The target is primosomal replication protein N, from Pseudomonadota.

Target sequence: MANRVELTGQILATSGLRFTPAGVATVEMRLAHGSEQNEAGRPRQVVCEVEAIAFGETARKLSQSPVGSQVSLIGFLDRKSPRSSLLTVHVTDYELI

Starting binder: GWYSAENLTSPKEPAEENVKVRVKIEGDILYWEQDGEISIAILENGKFIFDPNDKFGIEEAEAIFKDDKLYLLLTEEFLGSFLFLLEPE

All structures and binding effects described here were predicted by computation, and none was measured.

The first mutant was Ala15Gly/Phe78Tyr. Both positions lay in binder loops, where Ala15 grazed target Ala22, Gly23 and Val24, and Phe78 packed on target Val24 and Phe55. With these mutations, the binder was expected to bind less tightly than the starting design, which remained the baseline. Gly15 made a backbone hydrogen bond to target Arg60, while Tyr78 packed on target Phe55 and His90 and hydrogen-bonded to the backbone of Arg79 and Lys80. However, binder Glu16 lost its backbone hydrogen bond with target Gly23, and binder Pro14 left Val24. A more flexible glycine may have unsettled this loop, though neither mutation could be blamed alone.

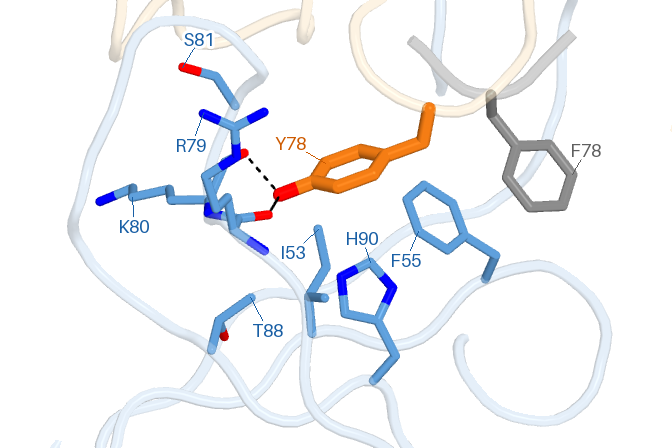
Phe78Tyr near target Phe55, Arg79, Lys80 and His90, with the old side chain in gray, the new one in orange and target residues in blue. The close-ups each come from a single predicted structure, whose polar contacts are dashed; some don't hold up in repeat predictions, and the text doesn't count them.

Next came Glu16Val/Glu37Asp. Besides its bond with Gly23, the binder's loop residue Glu16 formed a salt bridge with target Arg60, and Glu37, on strand 4, formed one with target Arg18. The modelled mutant bound the target less readily and was set aside. Val16 merely packed on Gly23, and Asp37 had no steady partner. Valine has no charge and aspartate has less reach than glutamate, which plausibly explained why both salt bridges disappeared.

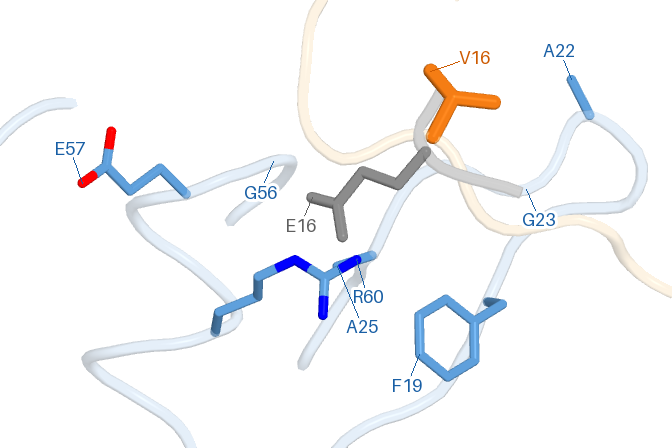
Glu16Val near target Phe19, Gly23 and Arg60.

Glu76Trp/Phe78Met changed the Phe78 loop and nearby strand 7. There, binder Glu76 lay against target Thr20, Pro21 and Ala22, hydrogen-bonding to Thr20 and the Ala22 backbone. The pair was predicted to worsen binding greatly, and no reliable bound structure emerged. Tryptophan is bulky and cannot accept hydrogen bonds as a carboxylate does, while methionine lacks a flat ring to lay on target Phe55. Either change could have mattered.

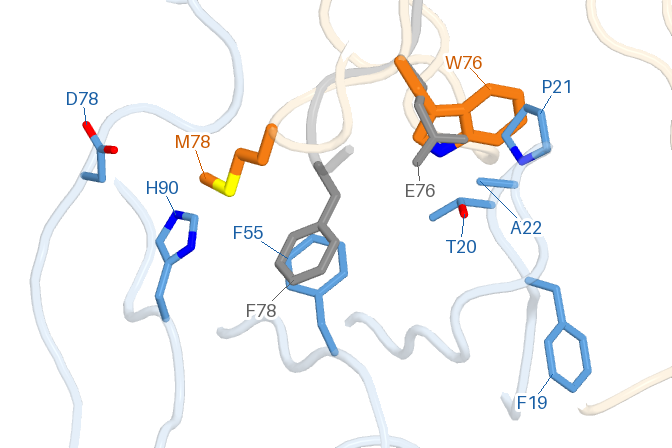
Glu76Trp/Phe78Met laid onto the baseline's pose, near target Thr20, Pro21, Ala22 and Phe55.

Asn53Met/Glu76Trp combined the same tryptophan with a change to binder Asn53, a loop residue resting on target Lys80. Predicted binding was sharply diminished, and the binder could not be placed with confidence. Glu76Trp was never tested alone, but its presence in both mutants suggested that the polar contacts with the target's Thr20 to Ala22 turn were hard to replace.

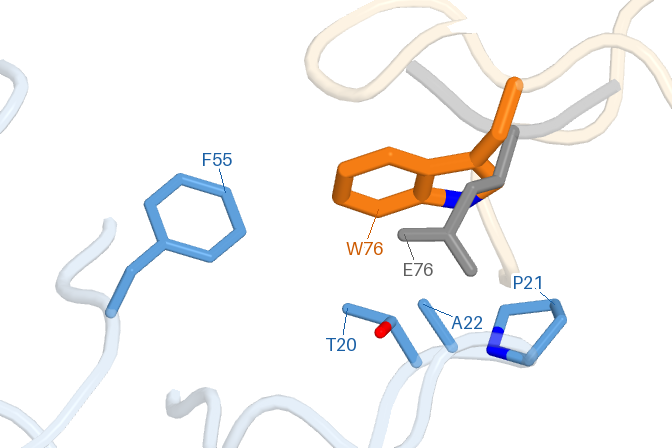
Glu76Trp near target Thr20, Pro21 and Ala22.

Gln34Glu altered a residue on binder strand 3 that hydrogen-bonded to the backbone of target Phe19. The baseline was predicted to be by far the better binder, and the mutant's position on the target was uncertain. The two side chains are almost the same shape, but only glutamine normally donates hydrogen bonds. If the partner was a backbone carbonyl, glutamate would have replaced that bond with an unfavorable meeting of oxygens.

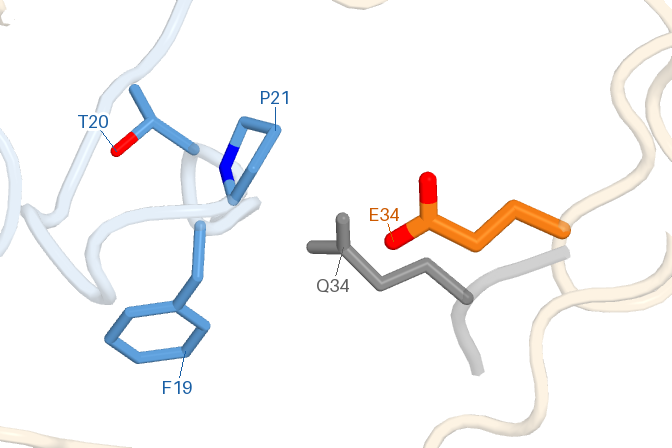
Gln34Glu near target Phe19, Thr20 and Pro21.

In Phe56Leu/Glu59Asp, both side chains became smaller. The binder's loop residue Phe56 lightly brushed target Phe19, Thr20 and Pro21, while Glu59, on strand 6, packed on target Pro82 and made a backbone hydrogen bond to Arg83. The target was expected to find this mutant a much looser partner, and no dependable complex was obtained. Aspartate may have been too short, or the phenylalanine ring may have supported the binder's own loop.

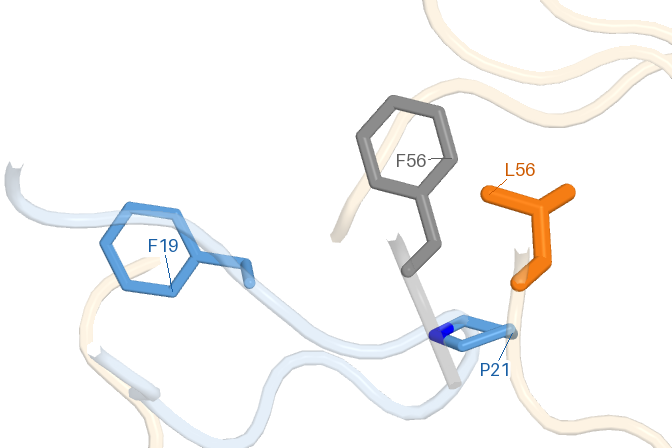
Phe56Leu near target Phe19 and Pro21.

Phe78Trp/Leu79Gln changed adjacent binder loop residues, with Phe78 lying on target Val24 and Phe55, and Leu79 on Ala22 and Val24. With this pair, the binder was expected to bind less tightly, and its placement was unclear. Glutamine would have brought a polar amide onto a nonpolar patch, but this mutant could not separate that cost from the effect of the larger ring.

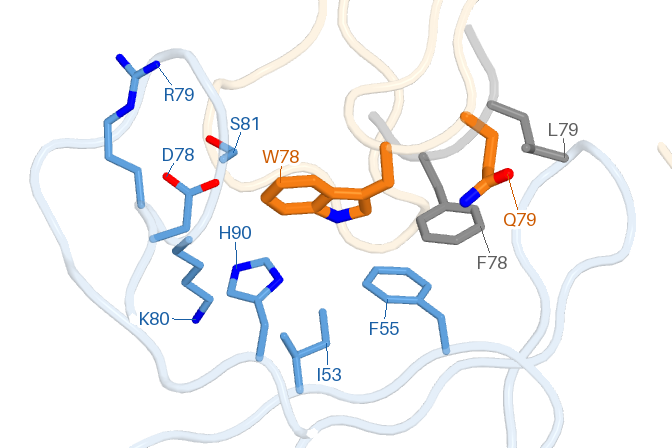
Phe78Trp/Leu79Gln near target Phe55, Lys80 and His90.

Val19Glu replaced a binder loop residue that packed on target Phe19 and Pro21. The modelled binder engaged the target far less readily, with no trustworthy bound arrangement. The likely reason was that a carboxylate beside these nonpolar rings would give up water without gaining a polar partner.

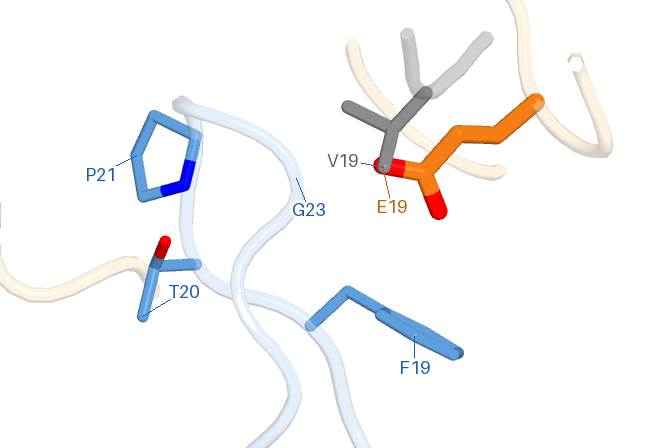
Val19Glu near target Phe19 and Pro21.

Val19Glu/Pro52Leu repeated that mutation and also changed binder Pro52, a loop residue that packed on target Arg83 and made a backbone hydrogen bond to Ser81. This combination was predicted to worsen binding and again gave no reliable complex. The setback was smaller than with Val19Glu alone, but there were no dependable contacts to explain why.

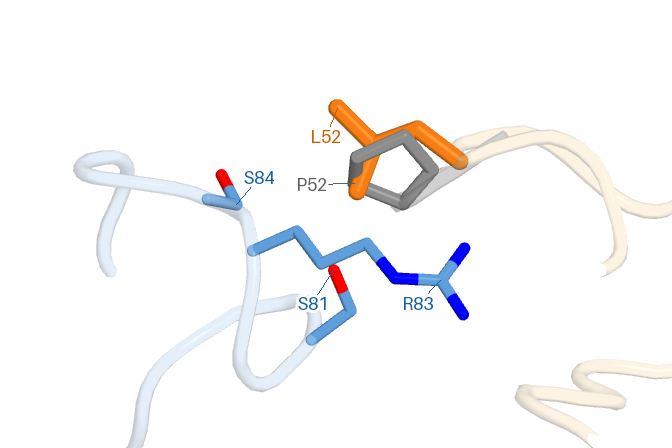
Pro52Leu near target Ser81, Arg83 and Ser84.

Phe84Asn was examined next, on binder strand 8, where the phenylalanine ring packed on target Pro21. Computed binding was greatly diminished, and the docking position became doubtful. Aromatic rings pack well against proline, and Pro21 also touched binder Trp32, Ile58 and Leu74. A small polar asparagine probably left a gap in this hydrophobic pocket.

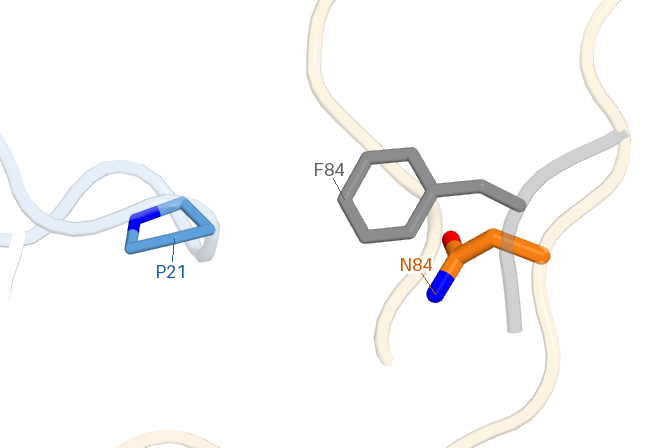
Phe84Asn laid onto the baseline's pose, beside target Pro21.

Ala15Met/Ile58Trp enlarged two binder loop residues: Ala15, which skimmed target Ala22 to Val24, and Ile58, which rested on target Pro21. The baseline was expected to bind much better than this mutant, for which no convincing complex was found. Tryptophan may have overfilled the pocket around Pro21, although crowding by methionine was also possible.

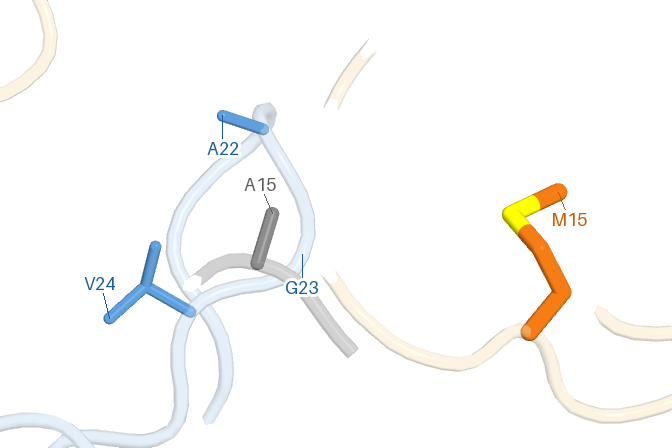
Ala15Met laid onto the baseline's pose, near target Ala22, Gly23 and Val24.

Glu16Arg/Glu77Gln removed two acidic groups from binder loops. Glu16 contacted target Gly23 and Arg60, whereas Glu77 only grazed target Phe55, Lys80 and Ser81. The target was predicted to find this mutant a tighter partner, and it became the baseline. Arg16 packed on target Ala22 and Gly23, and Gln77 on Pro82. Binder Phe78 gained contact with target Lys80 and Ser81, and binder Glu59 formed a salt bridge with target Arg83. Closer contact with this target loop may have outweighed the lost salt bridges at binder positions 16 and 37, but neither mutation was isolated.

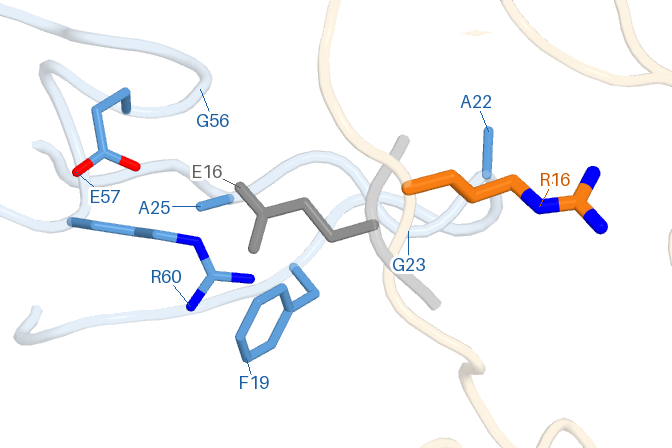
Glu16Arg near target Ala22, Gly23 and Arg60.

Phe78Trp was then tried alone. In the new baseline, binder Phe78 packed on target Phe55, Lys80, Ser81 and His90. With tryptophan, the binder was expected to bind more tightly, and the mutation was carried forward. Trp78 lay against target Phe55, Arg79, Ser81, Pro82 and His90, and the salt bridge from binder Glu37 to target Arg18 returned. The broader ring probably covered this surface better. That cast suspicion on Leu79Gln in the earlier Phe78Trp/Leu79Gln mutant, although the baselines differed.

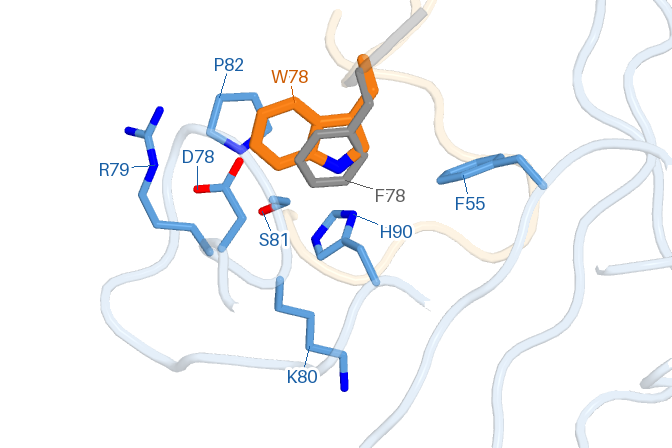
Phe78Trp near target Phe55, Arg79, Ser81, Pro82 and His90.

Glu17Gln/Gly57Leu changed two separate binder loops. By this stage Glu17 packed on target Phe19, shared a backbone hydrogen bond with Gly23 and formed a salt bridge with Arg60, while Gly57 had no steady contact. The modelled mutant bound the target more readily and became the baseline. Gln17 kept no lasting contact, but Leu57 packed on target Thr26, Ile53 and Phe55. Covering this largely hydrophobic strand surface was the likelier source of the gain, though the two mutations were not tested separately.

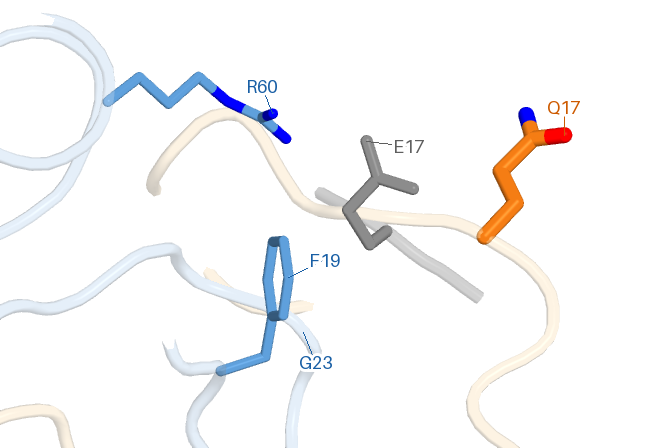
Glu17Gln near target Phe19, Gly23 and Arg60.

Phe50Arg changed a binder loop residue whose backbone hydrogen-bonded to target Arg83. It was predicted to worsen binding greatly and was not kept. Arg50 had no steady contact, binder Glu59 lost its salt bridge with Arg83, and binder Pro52 lost its bond to target Ser81. Although the original contact used the backbone, the side chain seemed to matter: the new positive charge may have repelled Arg83, or the ring may have held the binder loop in shape.

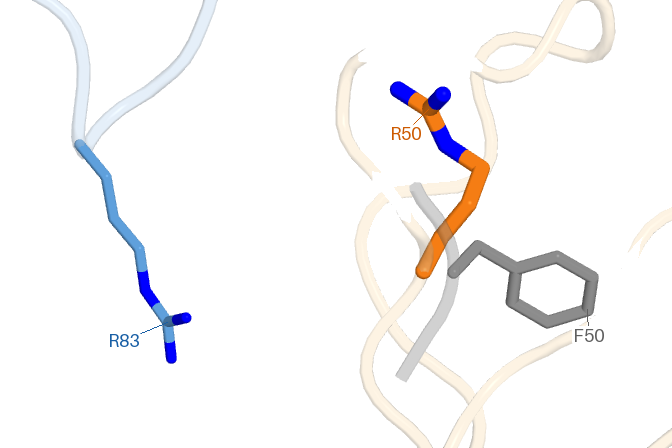
Phe50Arg beside target Arg83.

Glu59Val replaced the strand 6 glutamate that packed on target Pro82 and Arg83 and formed a salt bridge with the latter. Predicted binding was severely diminished, so the baseline stood. Val59 made no lasting contact, and binder Phe50 and Pro52 lost their backbone hydrogen bonds to the target. Together with Phe56Leu/Glu59Asp, this suggested that glutamate's length, as well as its charge, helped hold the target's Arg83 loop.

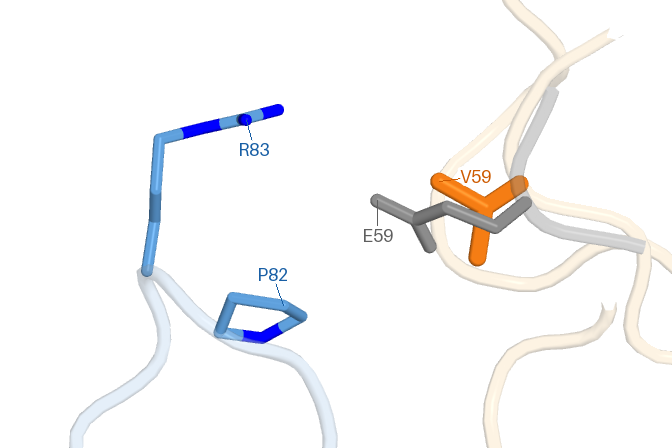
Glu59Val near target Pro82 and Arg83.

The best design carried Glu16Arg/Glu17Gln/Gly57Leu/Glu77Gln/Phe78Trp. It was predicted to bind far better than the starting binder, and its interface was modelled with confidence.

Final binder: GWYSAENLTSPKEPARQNVKVRVKIEGDILYWEQDGEISIAILENGKFIFDPNDKFLIEEAEAIFKDDKLYLLLTEQWLGSFLFLLEPE

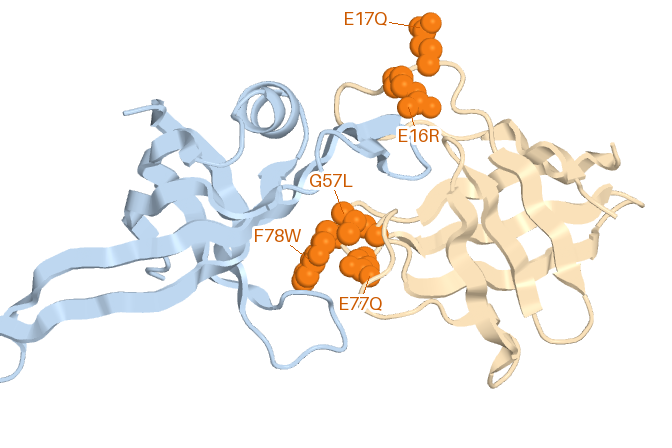
The whole final complex, with the target in pale blue, the binder in pale orange and side chains that differ from the start as orange spheres.

The predictions favored a binder that enclosed target Pro21 with nonpolar side chains, here Trp32, Phe56, Ile58, Leu74 and Phe84. Beside that pocket, they favored a hydrogen-bond donor at binder Gln34 and an acceptor at binder Glu76 for the target's Phe19 to Ala22 stretch. Over target Phe55 and its neighbors, they favored a broad aromatic ring at binder position 78, with leucines at 57 and 79, although the evidence for the leucines came from paired mutations. At the target's Ser81 to Arg83 loop, they favored a long acidic side chain at binder position 59, supported by backbone hydrogen bonds from Phe50 and Pro52.

The salt bridges to target Arg18 and Arg60 appeared dispensable, since the final model had neither. The changes the predictions disfavored were polar or charged replacements for the nonpolar residues around Pro21, added bulk at binder positions 58 and 76 in the pairs tested, an acid at position 34, and a positive charge at position 50 beside target Arg83.